User: The target is a BolA family transcriptional regulator from Gammaproteobacteria.

Target sequence: MNSRIDIIEQILRQELNIHELIIEDEGHLHKGHKPAKEGKMHLRISIVSDDFIDSSPIQRHQIIYSLLAEFLKDELHALSLELKTIEEMGVD

Starting nanobody: QVQLVESGGGLVQAGGSLRLSCTASGYISSLHKLAWYRQAPGKERELVAAIYSSGVTIYADSVKGRFTISRDNTKNTVSLQMDSLKPEDTAVYYCNAREKRRGPEPAPSFWGQGTQVTVSS

In silico complex, binder last:
């Protein structure tokens, strides 16, 4: 269990109206000279949230980056996001 | 349940400033997100700024650096300070609040009636 991922989940669930949240550690997909050797995480985060209603894709990313700012600074090398509303579920 | 009342709109010359205010009343259990939207004639309503209970703020690119959203949780008030106004900012501005979700349904959302902002050149 990664305590940093647990903290990230806690922040997201506290600040967003979440219907679905999936956090995947993708560190093995970016090995090499990348920050994975420095202990930084590569995460893929999928969120279904009411907070994305009436928000552009860019604004949805801004919400997440703002909520996770401290982690982006020191703990995350890469963050891949899939951000949808309930209405958008199943439309890939 | 929640009623939102906007104030502070009006006519201002380009380069001027306005401060919009929105006060929530009624039974308020937990307001999660407070936001300002705007709609110009013939255009879709767009998000201008939002502020979360944590203090996190989000702005449309077109207003970044000119507008500042803030909230006063003791008075249940959200404000939008609008500086360096442009004719393109002319619109009806709507206050929006969204509660924290409690069940499987989407979180309740409430809208004000809107306040007109007109920026003349």

Reply: All structures and changes in binding here come from computation, not measurement.

User: What does Ser53Arg/Arg102Gln do in the binder?

Reply: Predicted binding is essentially unchanged. Ser53 only grazes target Glu15, while Arg53 finds no lasting contact, nor does either residue at 102. The starting design remains the current lead.

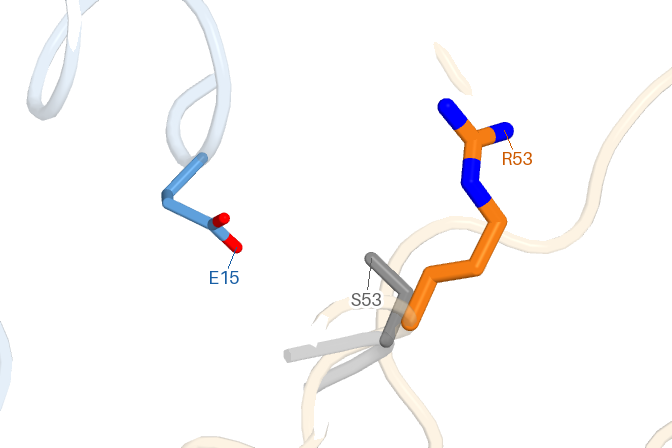
Ser53Arg, with the old side chain gray, the new one orange and target Glu15 blue. These views use one predicted model apiece and draw its polar contacts as dashes; the description keeps to bonds found in a majority of the models.

User: What about His32Asp/Ser53Arg?

Reply: Predicted binding is reduced. His32 hydrogen-bonds to target Asp51 and the Glu15 backbone, and rests against Glu15, Leu16 and Asn17. The variant cannot be placed reliably, so its contacts offer no explanation.

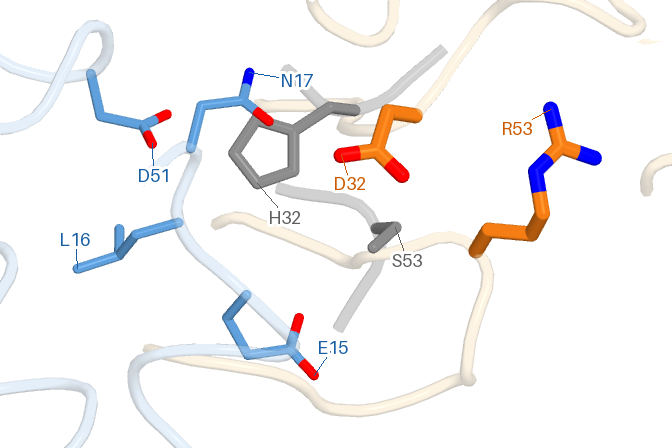
His32Asp/Ser53Arg with target Glu15, Leu16, Asn17 and Asp51.

User: And Tyr52Asp/Tyr59Phe/Arg101Tyr/Ala107Ser?

Reply: This is computed to be unfavorable. In the current lead, both tyrosines are marginal, Arg101 engages target Asn17, Ile18 and His19, and Ala107 meets target Asp50. No dependable pose emerges, though Asp52 might be repelled by target Glu15 and Asp51.

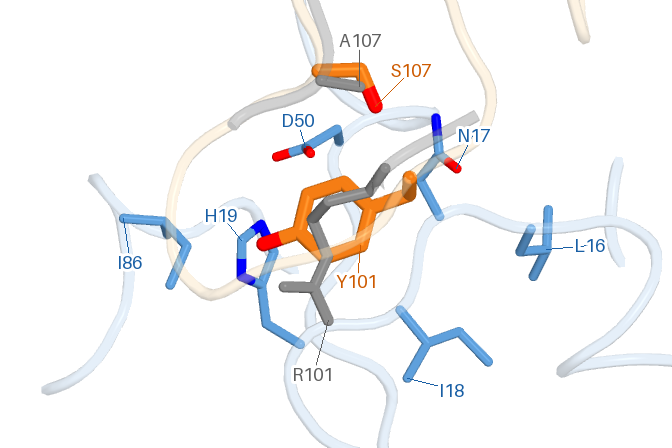
Arg101Tyr/Ala107Ser overlaid on the earlier pose, near target Asn17, Ile18, His19 and Asp50.

User: How does Tyr52Leu/Ser54Gln/Thr57Ile/Arg98Gln fare?

Reply: Predicted binding stays about level. Position 54 trades a hydrogen bond with target Glu15 for one with Gln14. Gln98 gives up arginine's packing against target Ile53 but bonds to Asn17 and the Asp50 backbone. Positions 52 and 57 contribute little contact either way. The exchanges may cancel out, and none is kept.

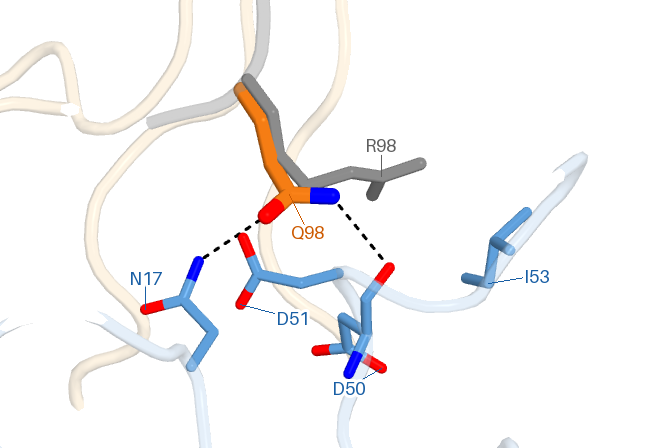
Arg98Gln with target Asn17, Asp50, Asp51 and Ile53.

User: What happens with Lys33Tyr/Tyr52Glu/Val56Ala/Tyr59His?

Reply: It gives a predicted loss, with no reliable pose. The design removes the Lys33 amine that bonds to the target's Asp51 backbone, shortens the valine lying against target Leu67, and puts an acid near acidic target residues. Any of these could contribute.

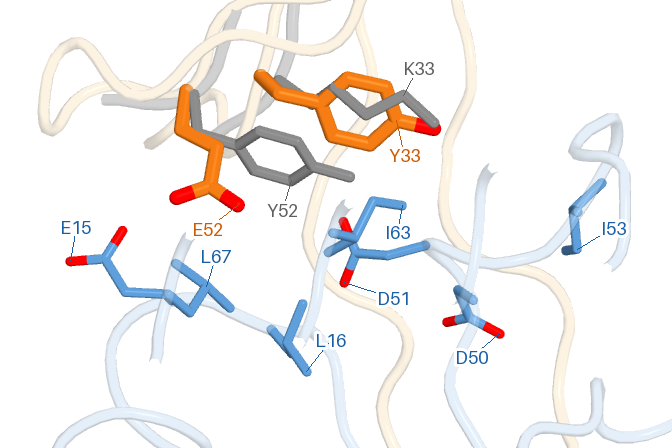
Lys33Tyr/Tyr52Glu overlaid on the earlier pose, near target Glu15, Asp51, Ile53 and Ile63.

User: And Ser54Thr/Tyr59Asn/Arg98Pro/Arg101Gln?

Reply: The computed effect is roughly neutral, so the current lead stands. Pro98 loses packing against target Asp50 and Ile53. Gln101 keeps the backbone bond to target Asn17 but lets go of Ile18 and His19. Possibly compensating, binder Lys33 forms a salt bridge with target Asp51, and binder Ser53 takes over position 54's bond to target Glu15.

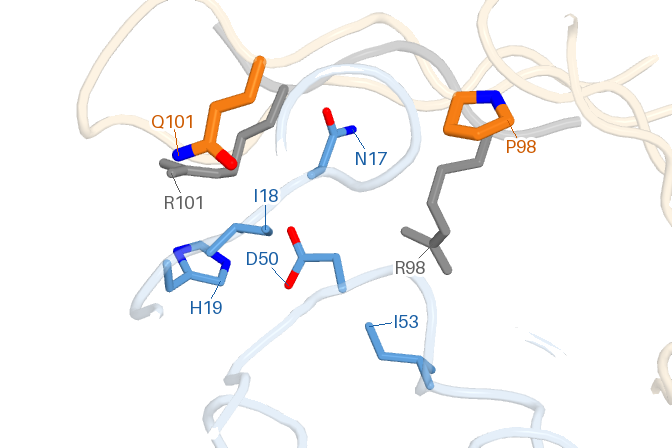
Arg98Pro/Arg101Gln with target Asn17, Ile18, His19, Asp50 and Ile53.

User: What does Tyr59Asp/Glu99Ser do?

Reply: Predicted binding is about the same, and neither substitution is retained. Position 59 stays peripheral. Position 99 bonds to target Asn17 through its backbone, which serine supplies as readily as glutamate.

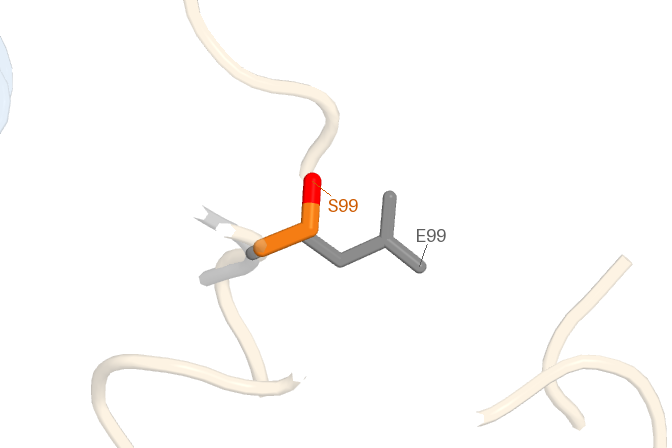
Glu99Ser, with no target residue close enough to draw.

User: How about Ser53Arg/Val56Ile/Arg102Gln/Pro106Leu?

Reply: Predicted binding is improved, making this the current lead. The larger Ile56 reaches target Ser66 as well as Leu67, and Leu106 rests against target Asp50, which proline only brushed. Arg53 and Gln102 make little contact and were neutral as a pair, so the hydrophobic substitutions are the likelier contributors. Binder Lys33, Tyr37 and Tyr52 also gain hydrogen bonds, while Arg101 loses one.

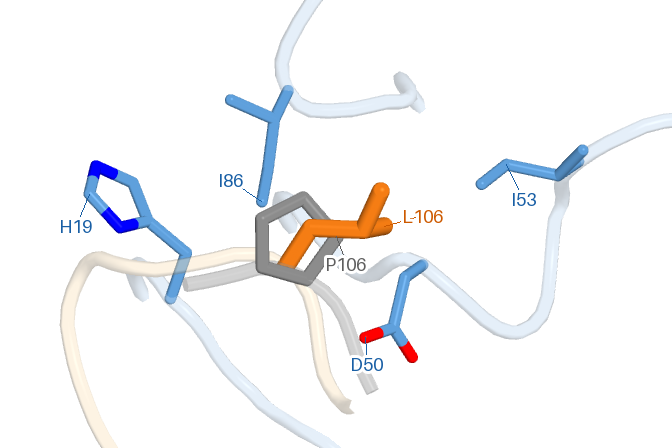
Pro106Leu with target His19, Asp50, Ile53 and Ile86.

User: What comes of Tyr52Leu/Tyr59Gln?

Reply: A predicted gain, and both carry forward. Leu52 loses tyrosine's bond to the target's Asp51 backbone and most of its packing against Asp51 and Ile63. Binder position 59 keeps its backbone bond to target Gln59. Binder Ile56 now reaches target Ile63, but the contacts do not clearly explain the gain.

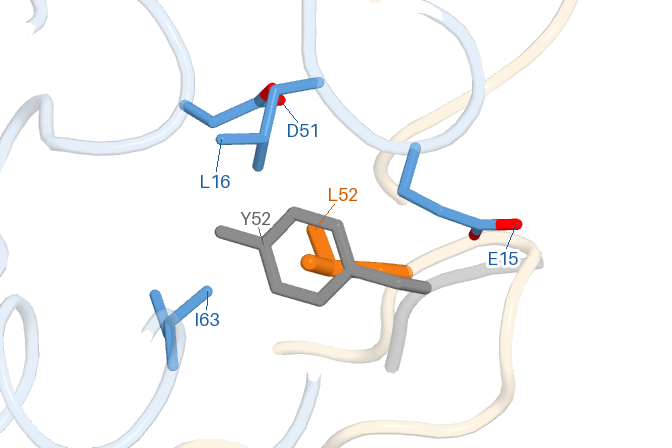
Tyr52Leu with target Glu15, Leu16, Asp51 and Ile63.

User: And His32Asp/Ile58Leu?

Reply: The pair is computed to be favorable and joins the current lead. Asp32 exchanges histidine's bonds to target Glu15 and Asp51 for one to Asn17, despite the nearby negative charge of Asp51. Leu58 covers target Gln59 and Ile63 as isoleucine did, and binder Leu52 now settles against Ile63 too. His32Asp was part of an earlier loss, so either its surroundings matter or Leu58 supplies the benefit.

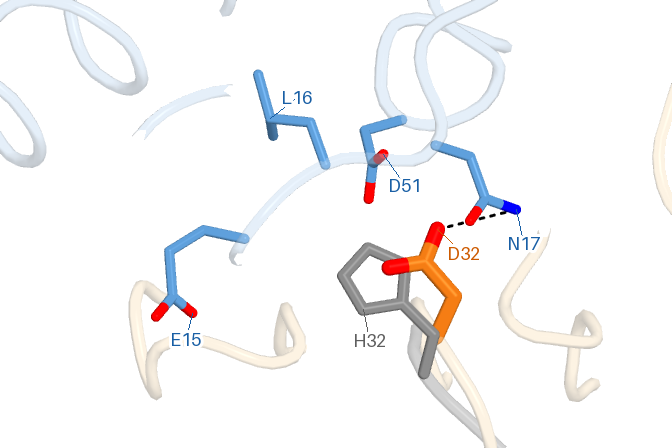
His32Asp with target Glu15, Leu16, Asn17 and Asp51.

User: How does Leu52Ile/Arg53Tyr/Ser54Glu/Pro104Asp compare?

Reply: Predicted binding is sharply reduced, and the pose is uncertain. In the current lead, Leu52 lies against target Ile63 and Ser54 against target Glu15, while the other two make only glancing contact. Glu54 could repel Glu15, and isoleucine's branching might fit poorly at 52.

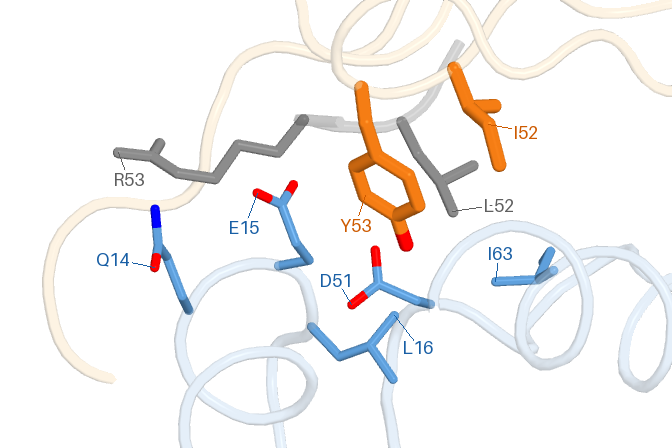
Leu52Ile/Arg53Tyr with target Gln14, Glu15, Asp51 and Ile63.

User: What about Lys33Asn/Arg53Lys/Arg101Asn/Pro104Ile?

Reply: That is a large predicted loss, without a trustworthy pose. Lys33 bonds to the target backbone at Asp51 and Ile53, which asparagine may be too short to reach. Arg101 bonds to target Asn17 through its backbone, and binder positions 53 and 104 are peripheral, but none can be ruled out.

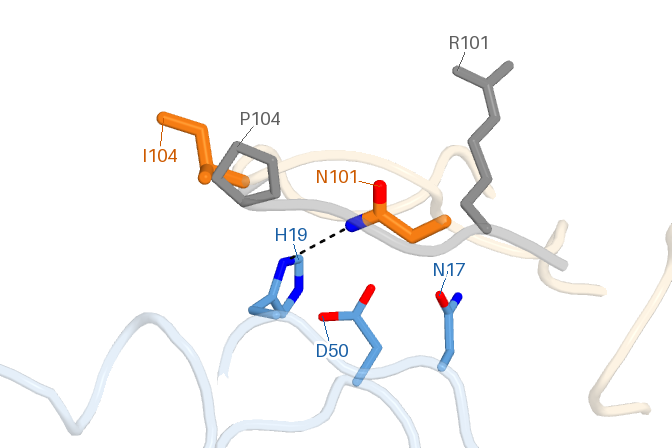
Arg101Asn/Pro104Ile with target Asn17, His19 and Asp50.

User: And Asp32Asn/Leu52Tyr/Gln59Tyr/Leu106Glu?

Reply: Predicted binding is reduced. Asn32 leaves target Asn17 for Glu15 and Asp51, Tyr52 regains its bond to the Asp51 backbone, and binder position 59 keeps its backbone bond. Glu106 brings negative charge beside target Asp50, and binder Gly103 and Glu105 lose backbone bonds to target Ile18 and His19. Repulsion may be displacing this loop, CDR3.

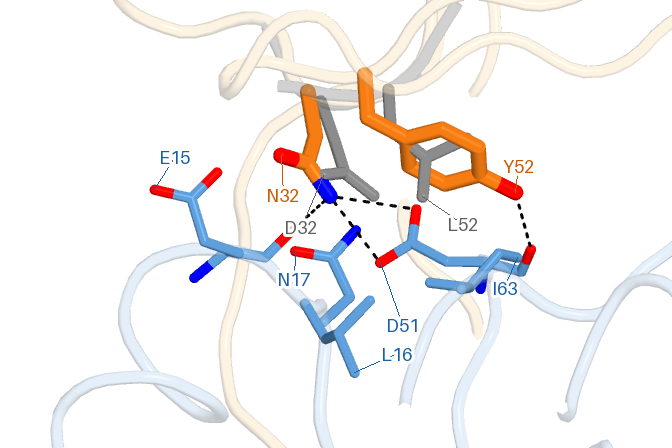
Asp32Asn/Leu52Tyr with target Glu15, Asn17, Asp51 and Ile63.

User: What does Arg101His/Ala107Asn do?

Reply: It is computed to be strongly unfavorable. Both positions keep their backbone bonds, and Asn107 adds hydrogen bonds to target Asn17 and Asp50. However, binder Gln102 loses the bonds it makes in the current lead to the target backbone at Leu16 and Ile18, which may outweigh those additions.

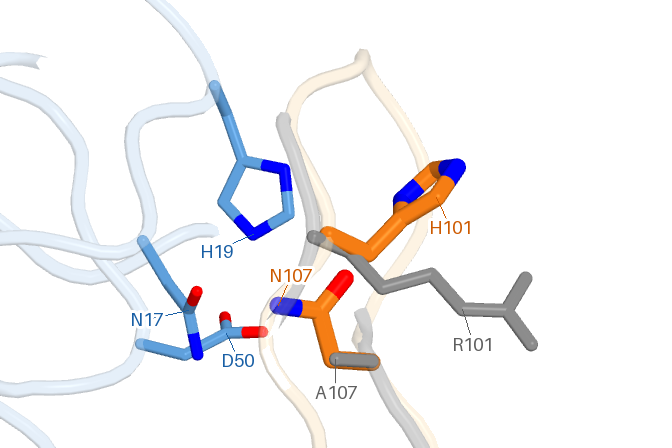
Arg101His/Ala107Asn with target Asn17, His19 and Asp50.

User: How about Asp32Arg/Pro104Ser?

Reply: A large predicted loss follows. Arg32 abandons target Asn17 and bonds to the Gln14 and Leu16 backbone, while position 104 stays marginal. Binder Lys100 loses its bonds to target Arg13 and Leu16, and Gln102 its bond to Arg13. Although arginine removes the like charge beside target Asp51, it may compete with CDR3 for the same stretch of backbone.

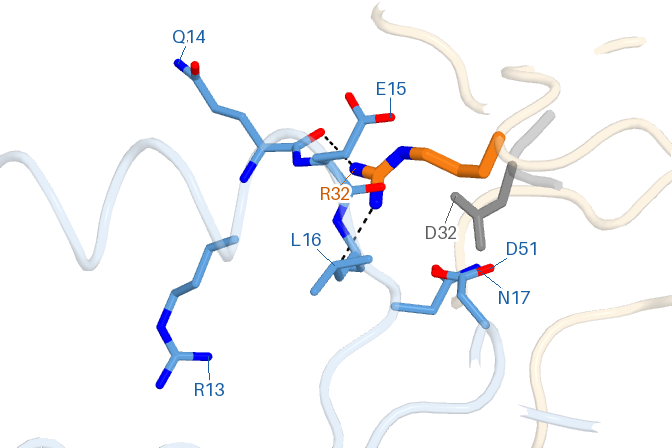
Asp32Arg with target Arg13 through Asn17, and Asp51.

User: What happens with Arg53Ser/Gln102Arg?

Reply: Predicted binding is greatly reduced. Position 53 hardly contacts the target either way. Gln102 bonds to the target backbone at Arg13, Leu16 and Ile18, whereas Arg102 merely skims Arg13, and binder Lys100 loses its bonds too. Glutamine probably fits because its amide both donates and accepts hydrogen bonds. The opposite swap was neutral at the start, suggesting that its value depends on the other substitutions.

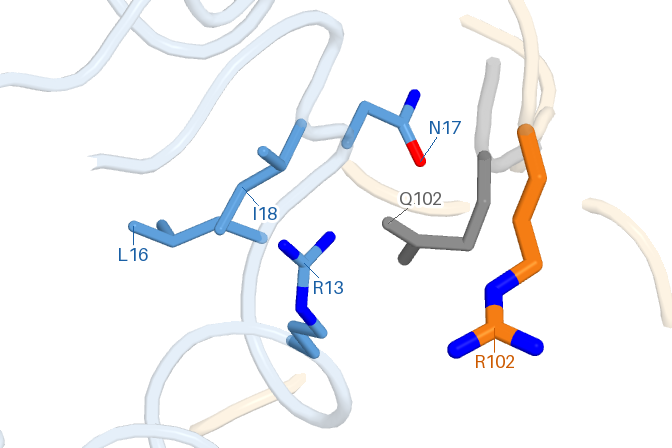
Gln102Arg with target Arg13, Leu16, Asn17 and Ile18.

User: And Lys33Ile/Leu52Tyr/Leu58Ile/Gln102Arg?

Reply: This is computed to be highly unfavorable, and no credible pose is found. It replaces both leucines on target Ile63, along with Lys33 and Gln102, which hold separate stretches of target backbone. Losing those polar anchors is a plausible cause.

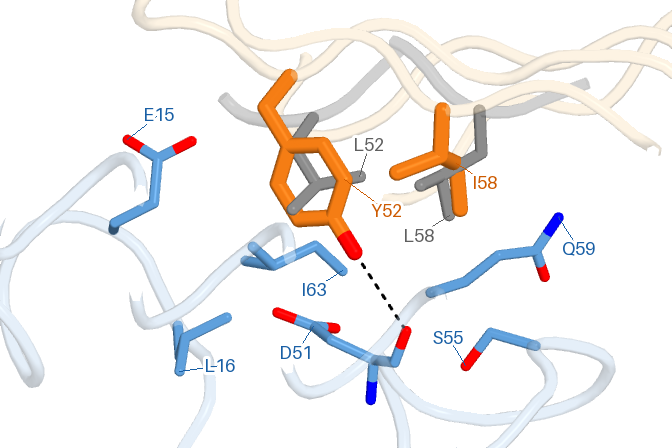
Leu52Tyr/Leu58Ile with target Asp51, Ser55, Gln59 and Ile63.

User: Which design is best overall?

Reply: The current lead, carrying His32Asp/Tyr52Leu/Ser53Arg/Val56Ile/Ile58Leu/Tyr59Gln/Arg102Gln/Pro106Leu. Its predicted binding is far better than the starting design's, and its interface is modelled with confidence.

Final sequence: QVQLVESGGGLVQAGGSLRLSCTASGYISSLDKLAWYRQAPGKERELVAAILRSGITLQADSVKGRFTISRDNTKNTVSLQMDSLKPEDTAVYYCNAREKRQGPELAPSFWGQGTQVTVSS

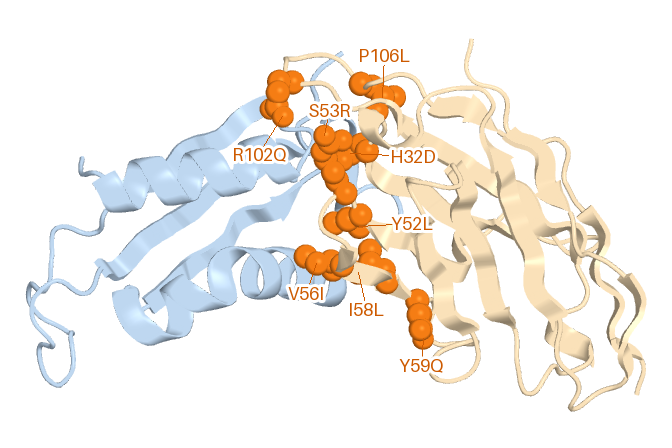
The final complex, with the target pale blue, the binder pale orange and side chains that differ from the start as orange spheres.

User: What does this target want from a binder?

Reply: The predictions favor hydrogen bonds to its exposed backbone, alongside aliphatic packing, though no substitution was tested alone. In CDR3, they favor Lys100 and the amide of Gln102 for the target backbone between Arg13 and Ile18. The binder's own backbone at 99, 101, 103, 105 and 107 adds bonds to target Asn17, Ile18, His19 and Asp50.

In CDR1, they favor a short acceptor, Asp32, facing target Asn17, and a long donor, Lys33, reaching the target backbone at Asp51 and Ile53. Framework Tyr37 bonds to target Asp54. In CDR2, Leu52, Ile56 and Leu58 suit the target helix around Ile63 and Leu67.

Binder positions 59, 98 and 99 appear more tolerant, at least in the starting design. The predictions argue against replacing Lys33 or Gln102, putting arginine at 32, adding acids at 52, 54 or 106 beside target carboxylates, and gaining local contacts at the cost of CDR3's hydrogen bonds.